# A minibinder against a DUF1488 domain-containing protein

Our target was a DUF1488 domain-containing protein from Burkholderiaceae: MPLPSIYLTAPMASTDSEIWFSAFGFGWGYAAYALTPDTLREHLGAADTSHRQLLLAFELNRQRILRAVALCPLPLDGERVTLLPSDL

We began with this 63-residue minibinder: SKEEILKIYDKIEKEMERKVAEYEEEIKEEEDEEEQEELFEEMDEMIAETKKELRELKELLEQ

A model of the two together, with the target as the first chain:
């Protein structure tokens, strides 16, 4: 059985230097996510916490992040969920 | 009919995908970080509302 098609939106650096993105898929659902600067730096290879480096680390790890999202249960309340290092 | 509900379901999903692409472009073009954040939240609200509508349609199919 094929895996559901899940899309990650383009990431955005928030004013608090989190990377915001959302995921959705036809028949799958929708969830809003964030990655903290510490997670991006310590686990995903960002060189520092500048928005440029955080966004670059997101893009370099897009498939890993997608897999993590696909394996997590969908949150039902629509609140933005912070992905933890244990989720990756 | 169930066939009509399924057609509406598919149409709404495709329209949501199109609106997401439009929001992504608008966010990309916005230079003000606070305005970018507001647009992103607006996009998330649209997605969340669309998902609620799709859930309601799915419940109708199960009656």

Every structure and binding outcome here came from computation, not from experiment.

## Around the target's F24, F26 and Y30

The first mutant carried three replacements, E13K, R55K and K58R, and their predicted effect on binding was strongly positive. Position 13, on the binder's first helix, lay against the target's F26 as either glutamate or lysine, while positions 55 and 58, on the second helix, made no lasting contact before or after. Lysine's long chain and positive charge may suit an aromatic neighbor better than a carboxylate does, but no single replacement could take the credit. All three went into the template, the best design so far, from which each new mutant was made.

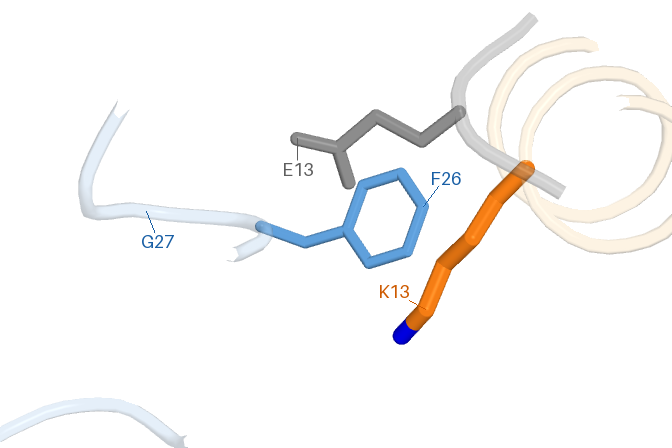
E13K beside the target's F26 and G27, with the old side chain in gray, the new one in orange and target residues in blue. The close-ups each come from a single predicted structure, whose polar contacts are dashed; the text counts only contacts that most of the models share.

Next came M16W, V20F and E33H together, and predicted affinity went down sharply. In the template's first helix, M16 had rested on the target's F24 and F26, and V20 on F24; E33 had only grazed the target's T15 and H51. The mutant could not be placed reliably, so crowding of F24 by the new rings was only a possible explanation.

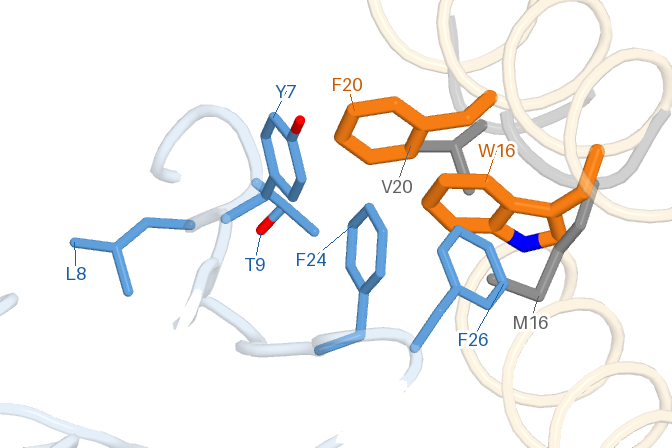
V20F and M16W, with the target's Y7, L8, T9, F24 and F26.

The mutant with K13L, M16L and K51G was modelled as a weaker binder than the template. L13 still met the target's F26, but L16 kept only F24. K51 had lain along the target's G29 and Y30 and hydrogen-bonded to the backbone of G25, and glycine gave all of that up. Nearby, the binder's E17 moved from F26 to F24, its L54 left F26, and its Y9 arrived there. Losing the side chain at 51 was a plausible cost, though it was not tested alone.

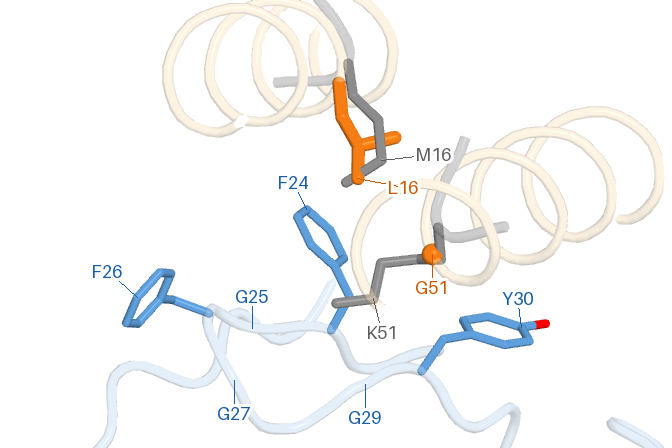
K51G and M16L, with the target's F24 through G27, G29 and Y30.

The computed effect of I47L on binding was negative. On the second helix, leucine touched the target's F24 and Y30 just as isoleucine had. Across the interface, however, the binder's E24 lost its hydrogen bond to the target's Y7 and its packing against Y7 and T9. Moving the branch point of one side chain may have changed how both helices settled.

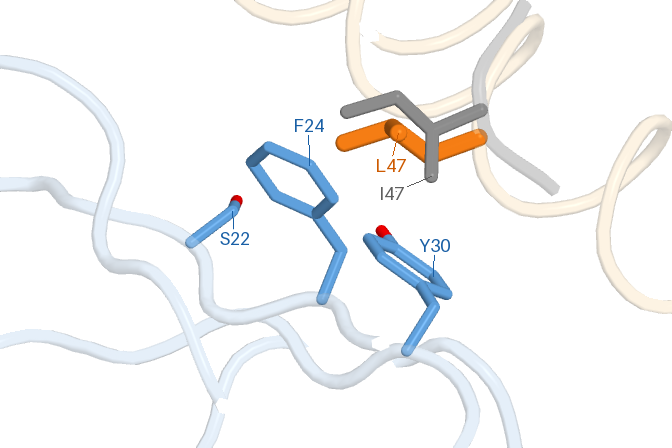
I47L near the target's S22, F24 and Y30.

With E33L, Q36F and K51F, predicted affinity went down. L33 now leaned on the target's H51, and F36 met M12 as glutamine had. F51 spread over the target's F24, G25, F26, G29 and Y30, but lacked lysine's hydrogen bond to the G25 backbone. Broader contact had not made a better design, and we could not tell which replacement was responsible.

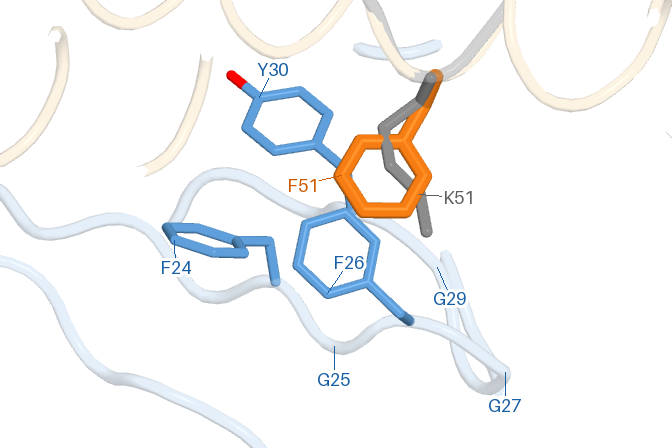
K51F among the target's F24 through G27, G29 and Y30.

The mutant combining D44S, I47W and L54Y, all on the second helix, was a far weaker predicted binder than the template. D44 had formed hydrogen bonds to the target's S22 and Y30 and a salt bridge with R80. I47 had sat against the target's F24 and Y30, and L54 against F26. No trustworthy binding arrangement emerged for the mutant. Serine cannot supply a salt bridge, and the two aromatics need extra room, so any of the three could have contributed.

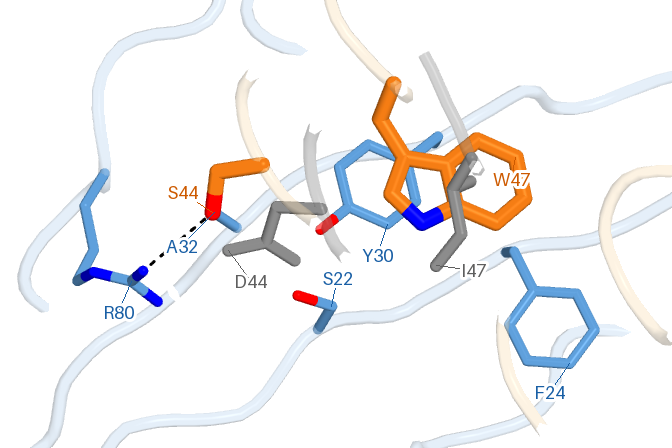
I47W and D44S, with the target's S22, F24, Y30, A32 and R80.

## Around the target's M12, T15 and W20

We then came to F40I, whose predicted effect on binding was strongly negative. From the second helix, F40 had reached the target's M12, W20, F21 and R80; with isoleucine, the binder's position became uncertain. Here the replacement stood alone, and it suggested that a broad, flat ring spanned these residues in a way that a shorter, branched side chain could not.

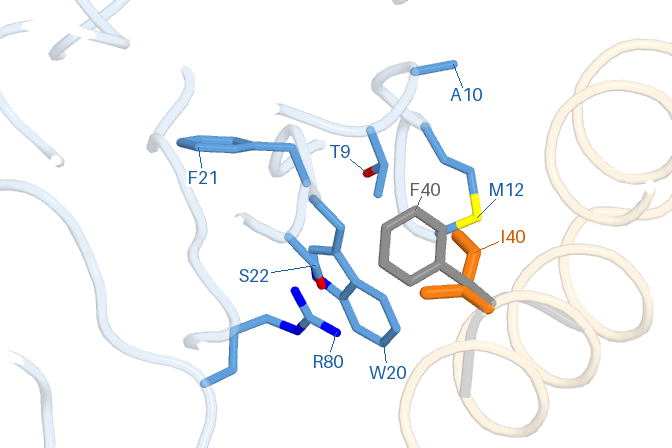
F40I, with the mutant overlaid on the template's pose, near target residues including M12, W20, F21 and R80.

For I27T, predicted affinity stayed about the same. This first-helix position touched the target's M12 with either side chain, although the binder's K51 slipped off the target's Y30. Threonine's methyl group may have been enough for M12. With no clear gain, the template kept I27.

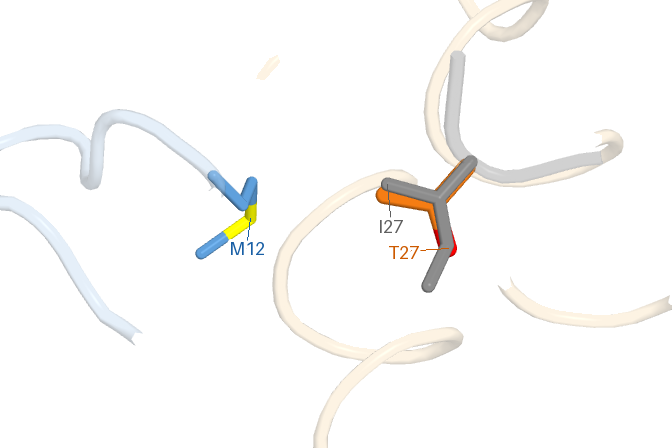
I27T beside the target's M12.

The E37Y mutant was computed to bind far more weakly than the template. E37, on the second helix, had fitted against the target's S14, T15 and W20, hydrogen-bonding to both the side chain and the backbone of T15. The mutant docked differently, with Y37 over by the target's Y7, F24 and F26. Tyrosine presumably could not reproduce the carboxylate's hold on the T15 loop.

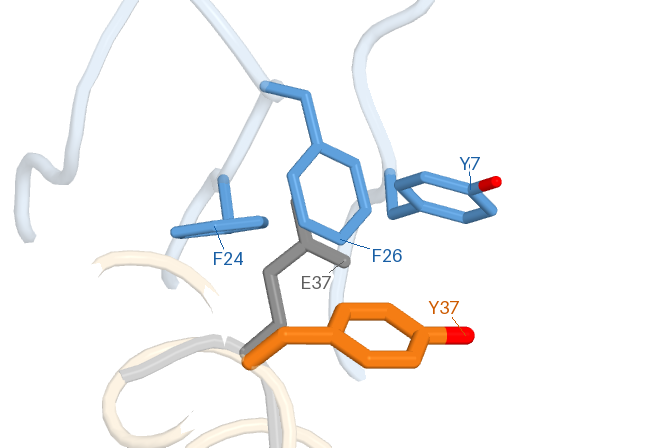
E37Y with the target's Y7, F24 and F26, the old binder overlaid on the new pose.

The modelled effect of E34G on binding was essentially neutral. Glutamate and glycine alike only brushed the target's T15 from the second helix, and elsewhere the binder's K51 lost contact with the target's Y30. Unlike E37, just a turn away, this glutamate seemed to contribute little. The template was left as it was.

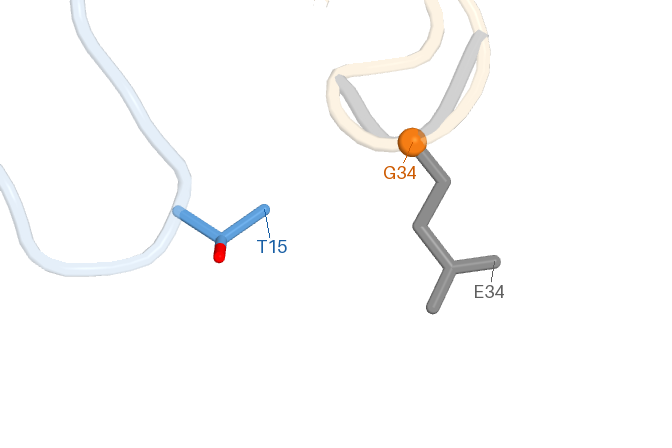
E34G near the target's T15.

## The target's loop aromatics F26 and Y7

With K13I, predicted affinity fell steeply. Isoleucine lay against the target's F26 as lysine had, and the only contact lost was between the binder's A48 and the target's Y30. The contacts did not explain so large a drop. The missing positive charge or isoleucine's branching close to the helix backbone might have mattered.

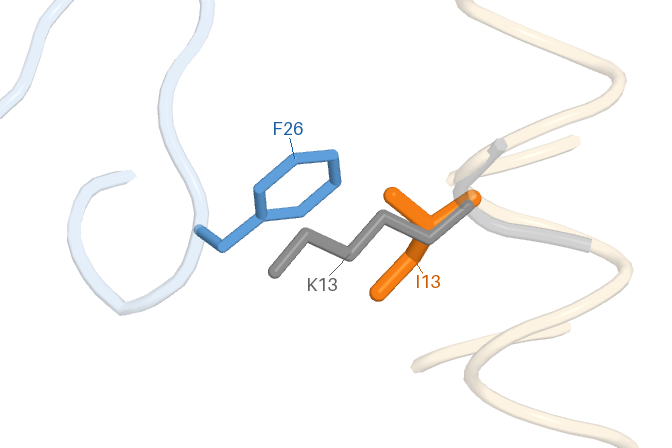
K13I beside the target's F26.

The E24Y mutant was predicted to be a much weaker binder than the template. From the first helix, E24 had nestled against the target's Y7, T9 and A10, with hydrogen bonds to Y7 and the A10 backbone. With tyrosine, no dependable complex was found. As at position 37, a bulky ring appeared to be a poor substitute for a carboxylate bonded to a loop's backbone.

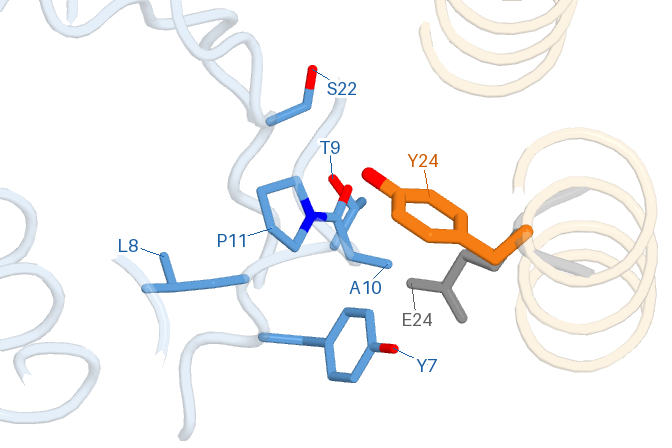
E24Y, with the mutant overlaid on the template's pose, near the target's Y7 through P11 and S22.

## Along the binder's second helix

The predicted effect of A48F on binding was positive. Alanine had touched only the target's Y30, whereas phenylalanine kept that contact and extended to D77 and G78 in a neighboring loop. The ring probably covered surface that a methyl group could not reach, and no hydrogen bond was sacrificed for it. F48 joined the template.

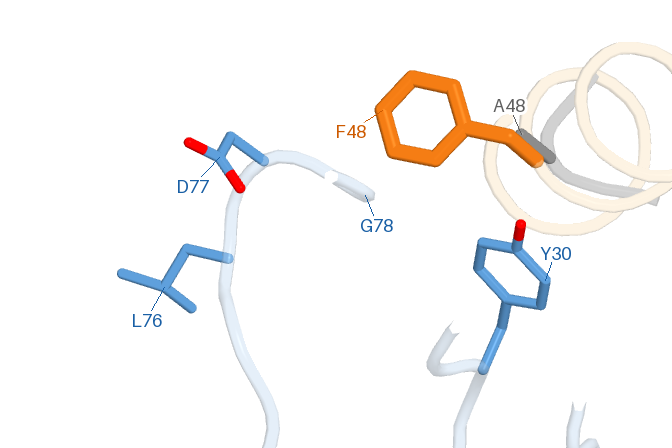
A48F with the target's Y30, L76, D77 and G78.

For F48Y, computed affinity hardly moved. Tyrosine stayed against the target's Y30 and G78 but no longer met D77. The ring itself seemed to be what counted, with the hydroxyl adding no clear benefit, and F48 remained.

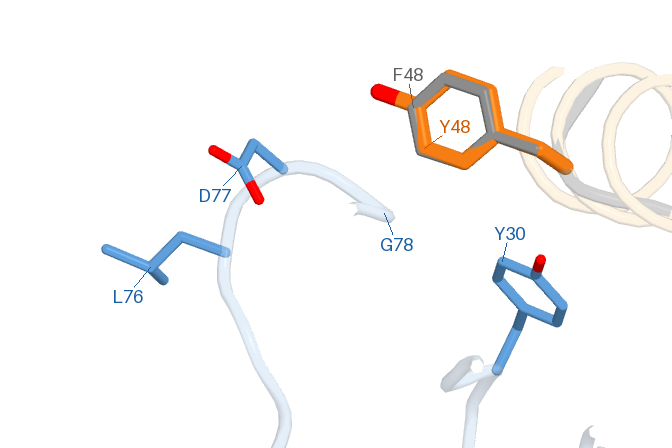
F48Y with the target's Y30, L76, D77 and G78.

The mutant carrying V20P, E37N and M43E was modelled as a far weaker binder than the template. V20 had touched the target's F24, M43 its T9, and E37 its M12, S14, T15 and W20. The binder now sat differently, and none of the new residues held a stable contact. Proline may have distorted the first helix, asparagine may have been too short for the T15 hydrogen bonds, and E43 put a charge at a formerly nonpolar position. We could not separate these effects.

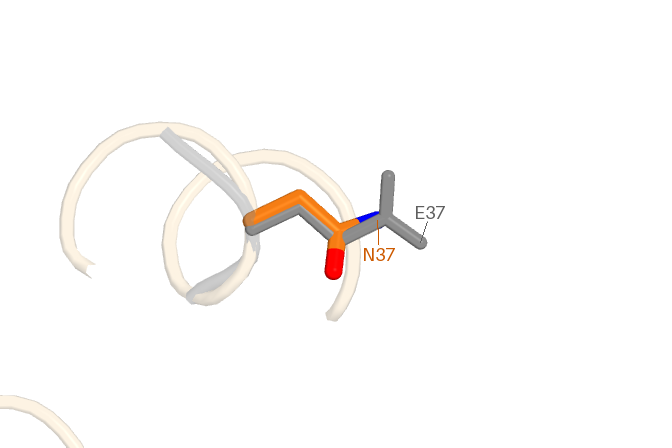
E37N, with the old binder overlaid on the new pose and no target residue near enough to draw.

Then came K51M, and its computed effect on binding was positive. Methionine gave up the hydrogen bond to the target's G25 backbone, kept G29 and Y30, and added F26. A flexible, nonpolar chain may have suited this patch of glycines and aromatics better than a charged one. Glycine at 51 had offered no packing and phenylalanine a more rigid shape, though both had come with other replacements that could have explained their results. M51 was carried forward.

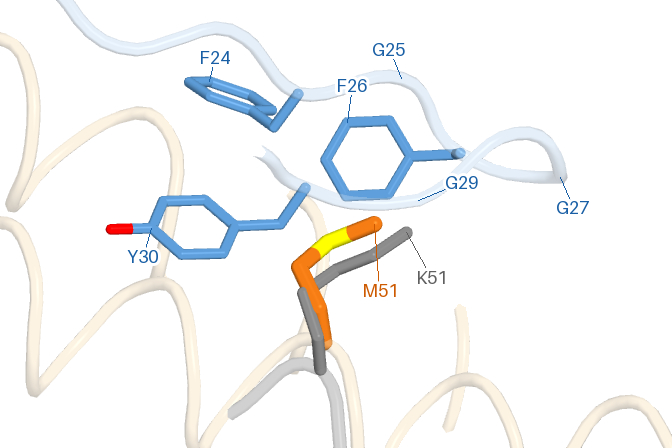
K51M among the target's F24 through G27, G29 and Y30.

## The binder's first helix and the rim of the interface

With I12T, predicted affinity stayed about the same. Neither side chain at this first-helix position engaged the target consistently, which was probably why the replacement mattered so little. I12 stayed in the template.

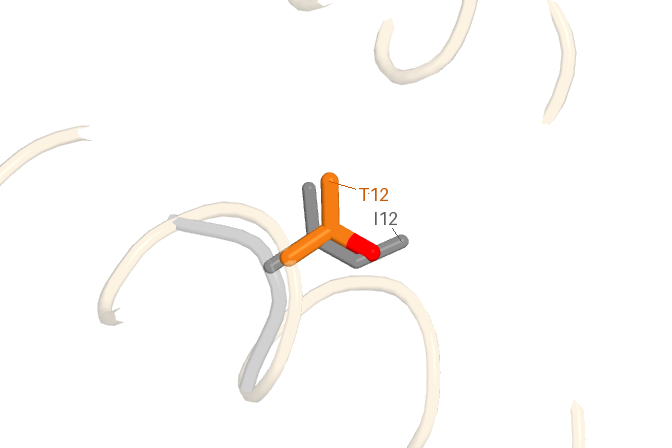
I12T, with no target residue near enough to draw.

The E24P mutant was expected to bind more weakly than the template. Proline still touched the target's A10, but lost Y7, T9 and glutamate's hydrogen bonds. The binder's Q36 and E37 also came away from the target's M12. New packing by the binder's E33, D44 and M51, against the target's T15, Y30 and G25 respectively, did not compensate. Together with E24Y, this pointed to the value of the carboxylate, although proline may also have strained the helix.

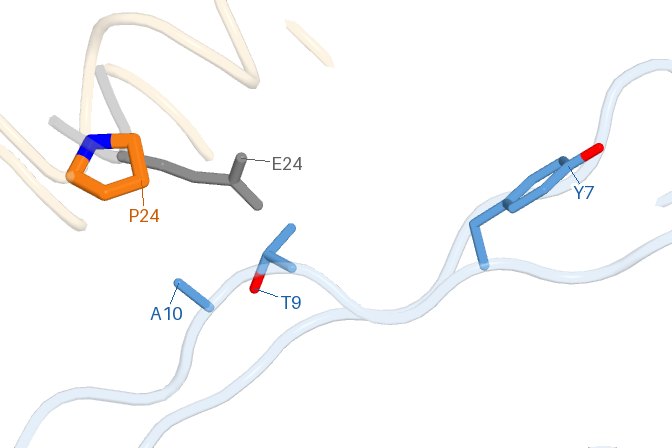
E24P beside the target's Y7, T9 and A10.

E34G came up again, now on the template containing F48 and M51, and its predicted effect was roughly neutral. Glutamate had no lasting contact here, and glycine only skimmed the target's T15, so there seemed little to gain or lose. The replacement was not kept.

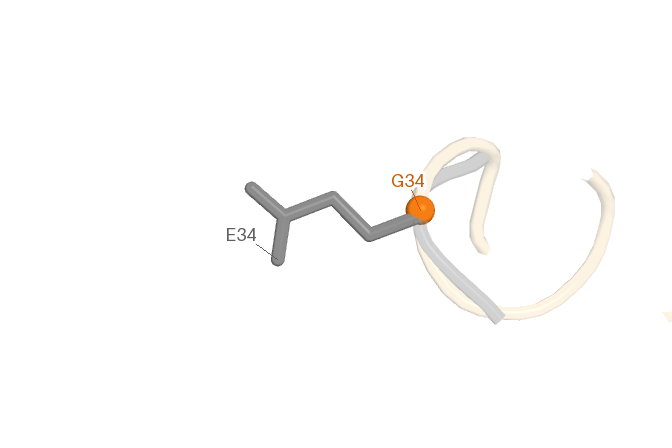
E34G, with no target residue near enough to draw.

## The whole interface

The best design overall carried E13K, A48F, K51M, R55K and K58R: SKEEILKIYDKIKKEMERKVAEYEEEIKEEEDEEEQEELFEEMDEMIFETMKELKELRELLEQ

It was predicted to bind far better than the starting design, and its interface was modelled with confidence.

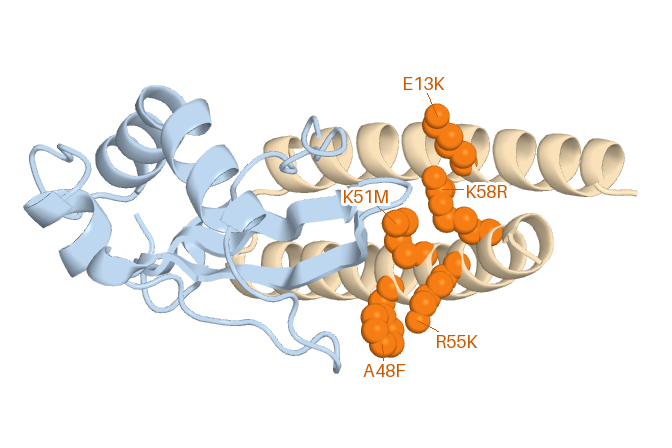
The final complex, with the target in pale blue, the binder in pale orange and side chains that differ from the start as orange spheres.

So what did this target want from a binder? The predictions favored carboxylates at specific polar sites: E24 for the target's Y7 and A10 backbone, and E37 for its T15. D44 linked the target's S22, Y30 and R80 and looked worth keeping too, though it was never replaced alone.

For packing, they favored phenylalanine at 40 against the target's M12, W20 and F21, isoleucine over leucine at 47, phenylalanine or tyrosine at 48 between the target's Y30 and G78, and methionine at 51. Beside the target's F24 and F26, they preferred lysine to isoleucine at 13, while the case for keeping M16 and V20 rested only on combined replacements. Binder positions 12, 27 and 34 tolerated the smaller residues tried.

The predictions argued against trading E24 or E37 for a ring, removing the ring at 40, or putting proline in the first helix. Added bulk was favored where a small side chain apparently had room beside it, as at 48, and where the polar anchors stayed in place.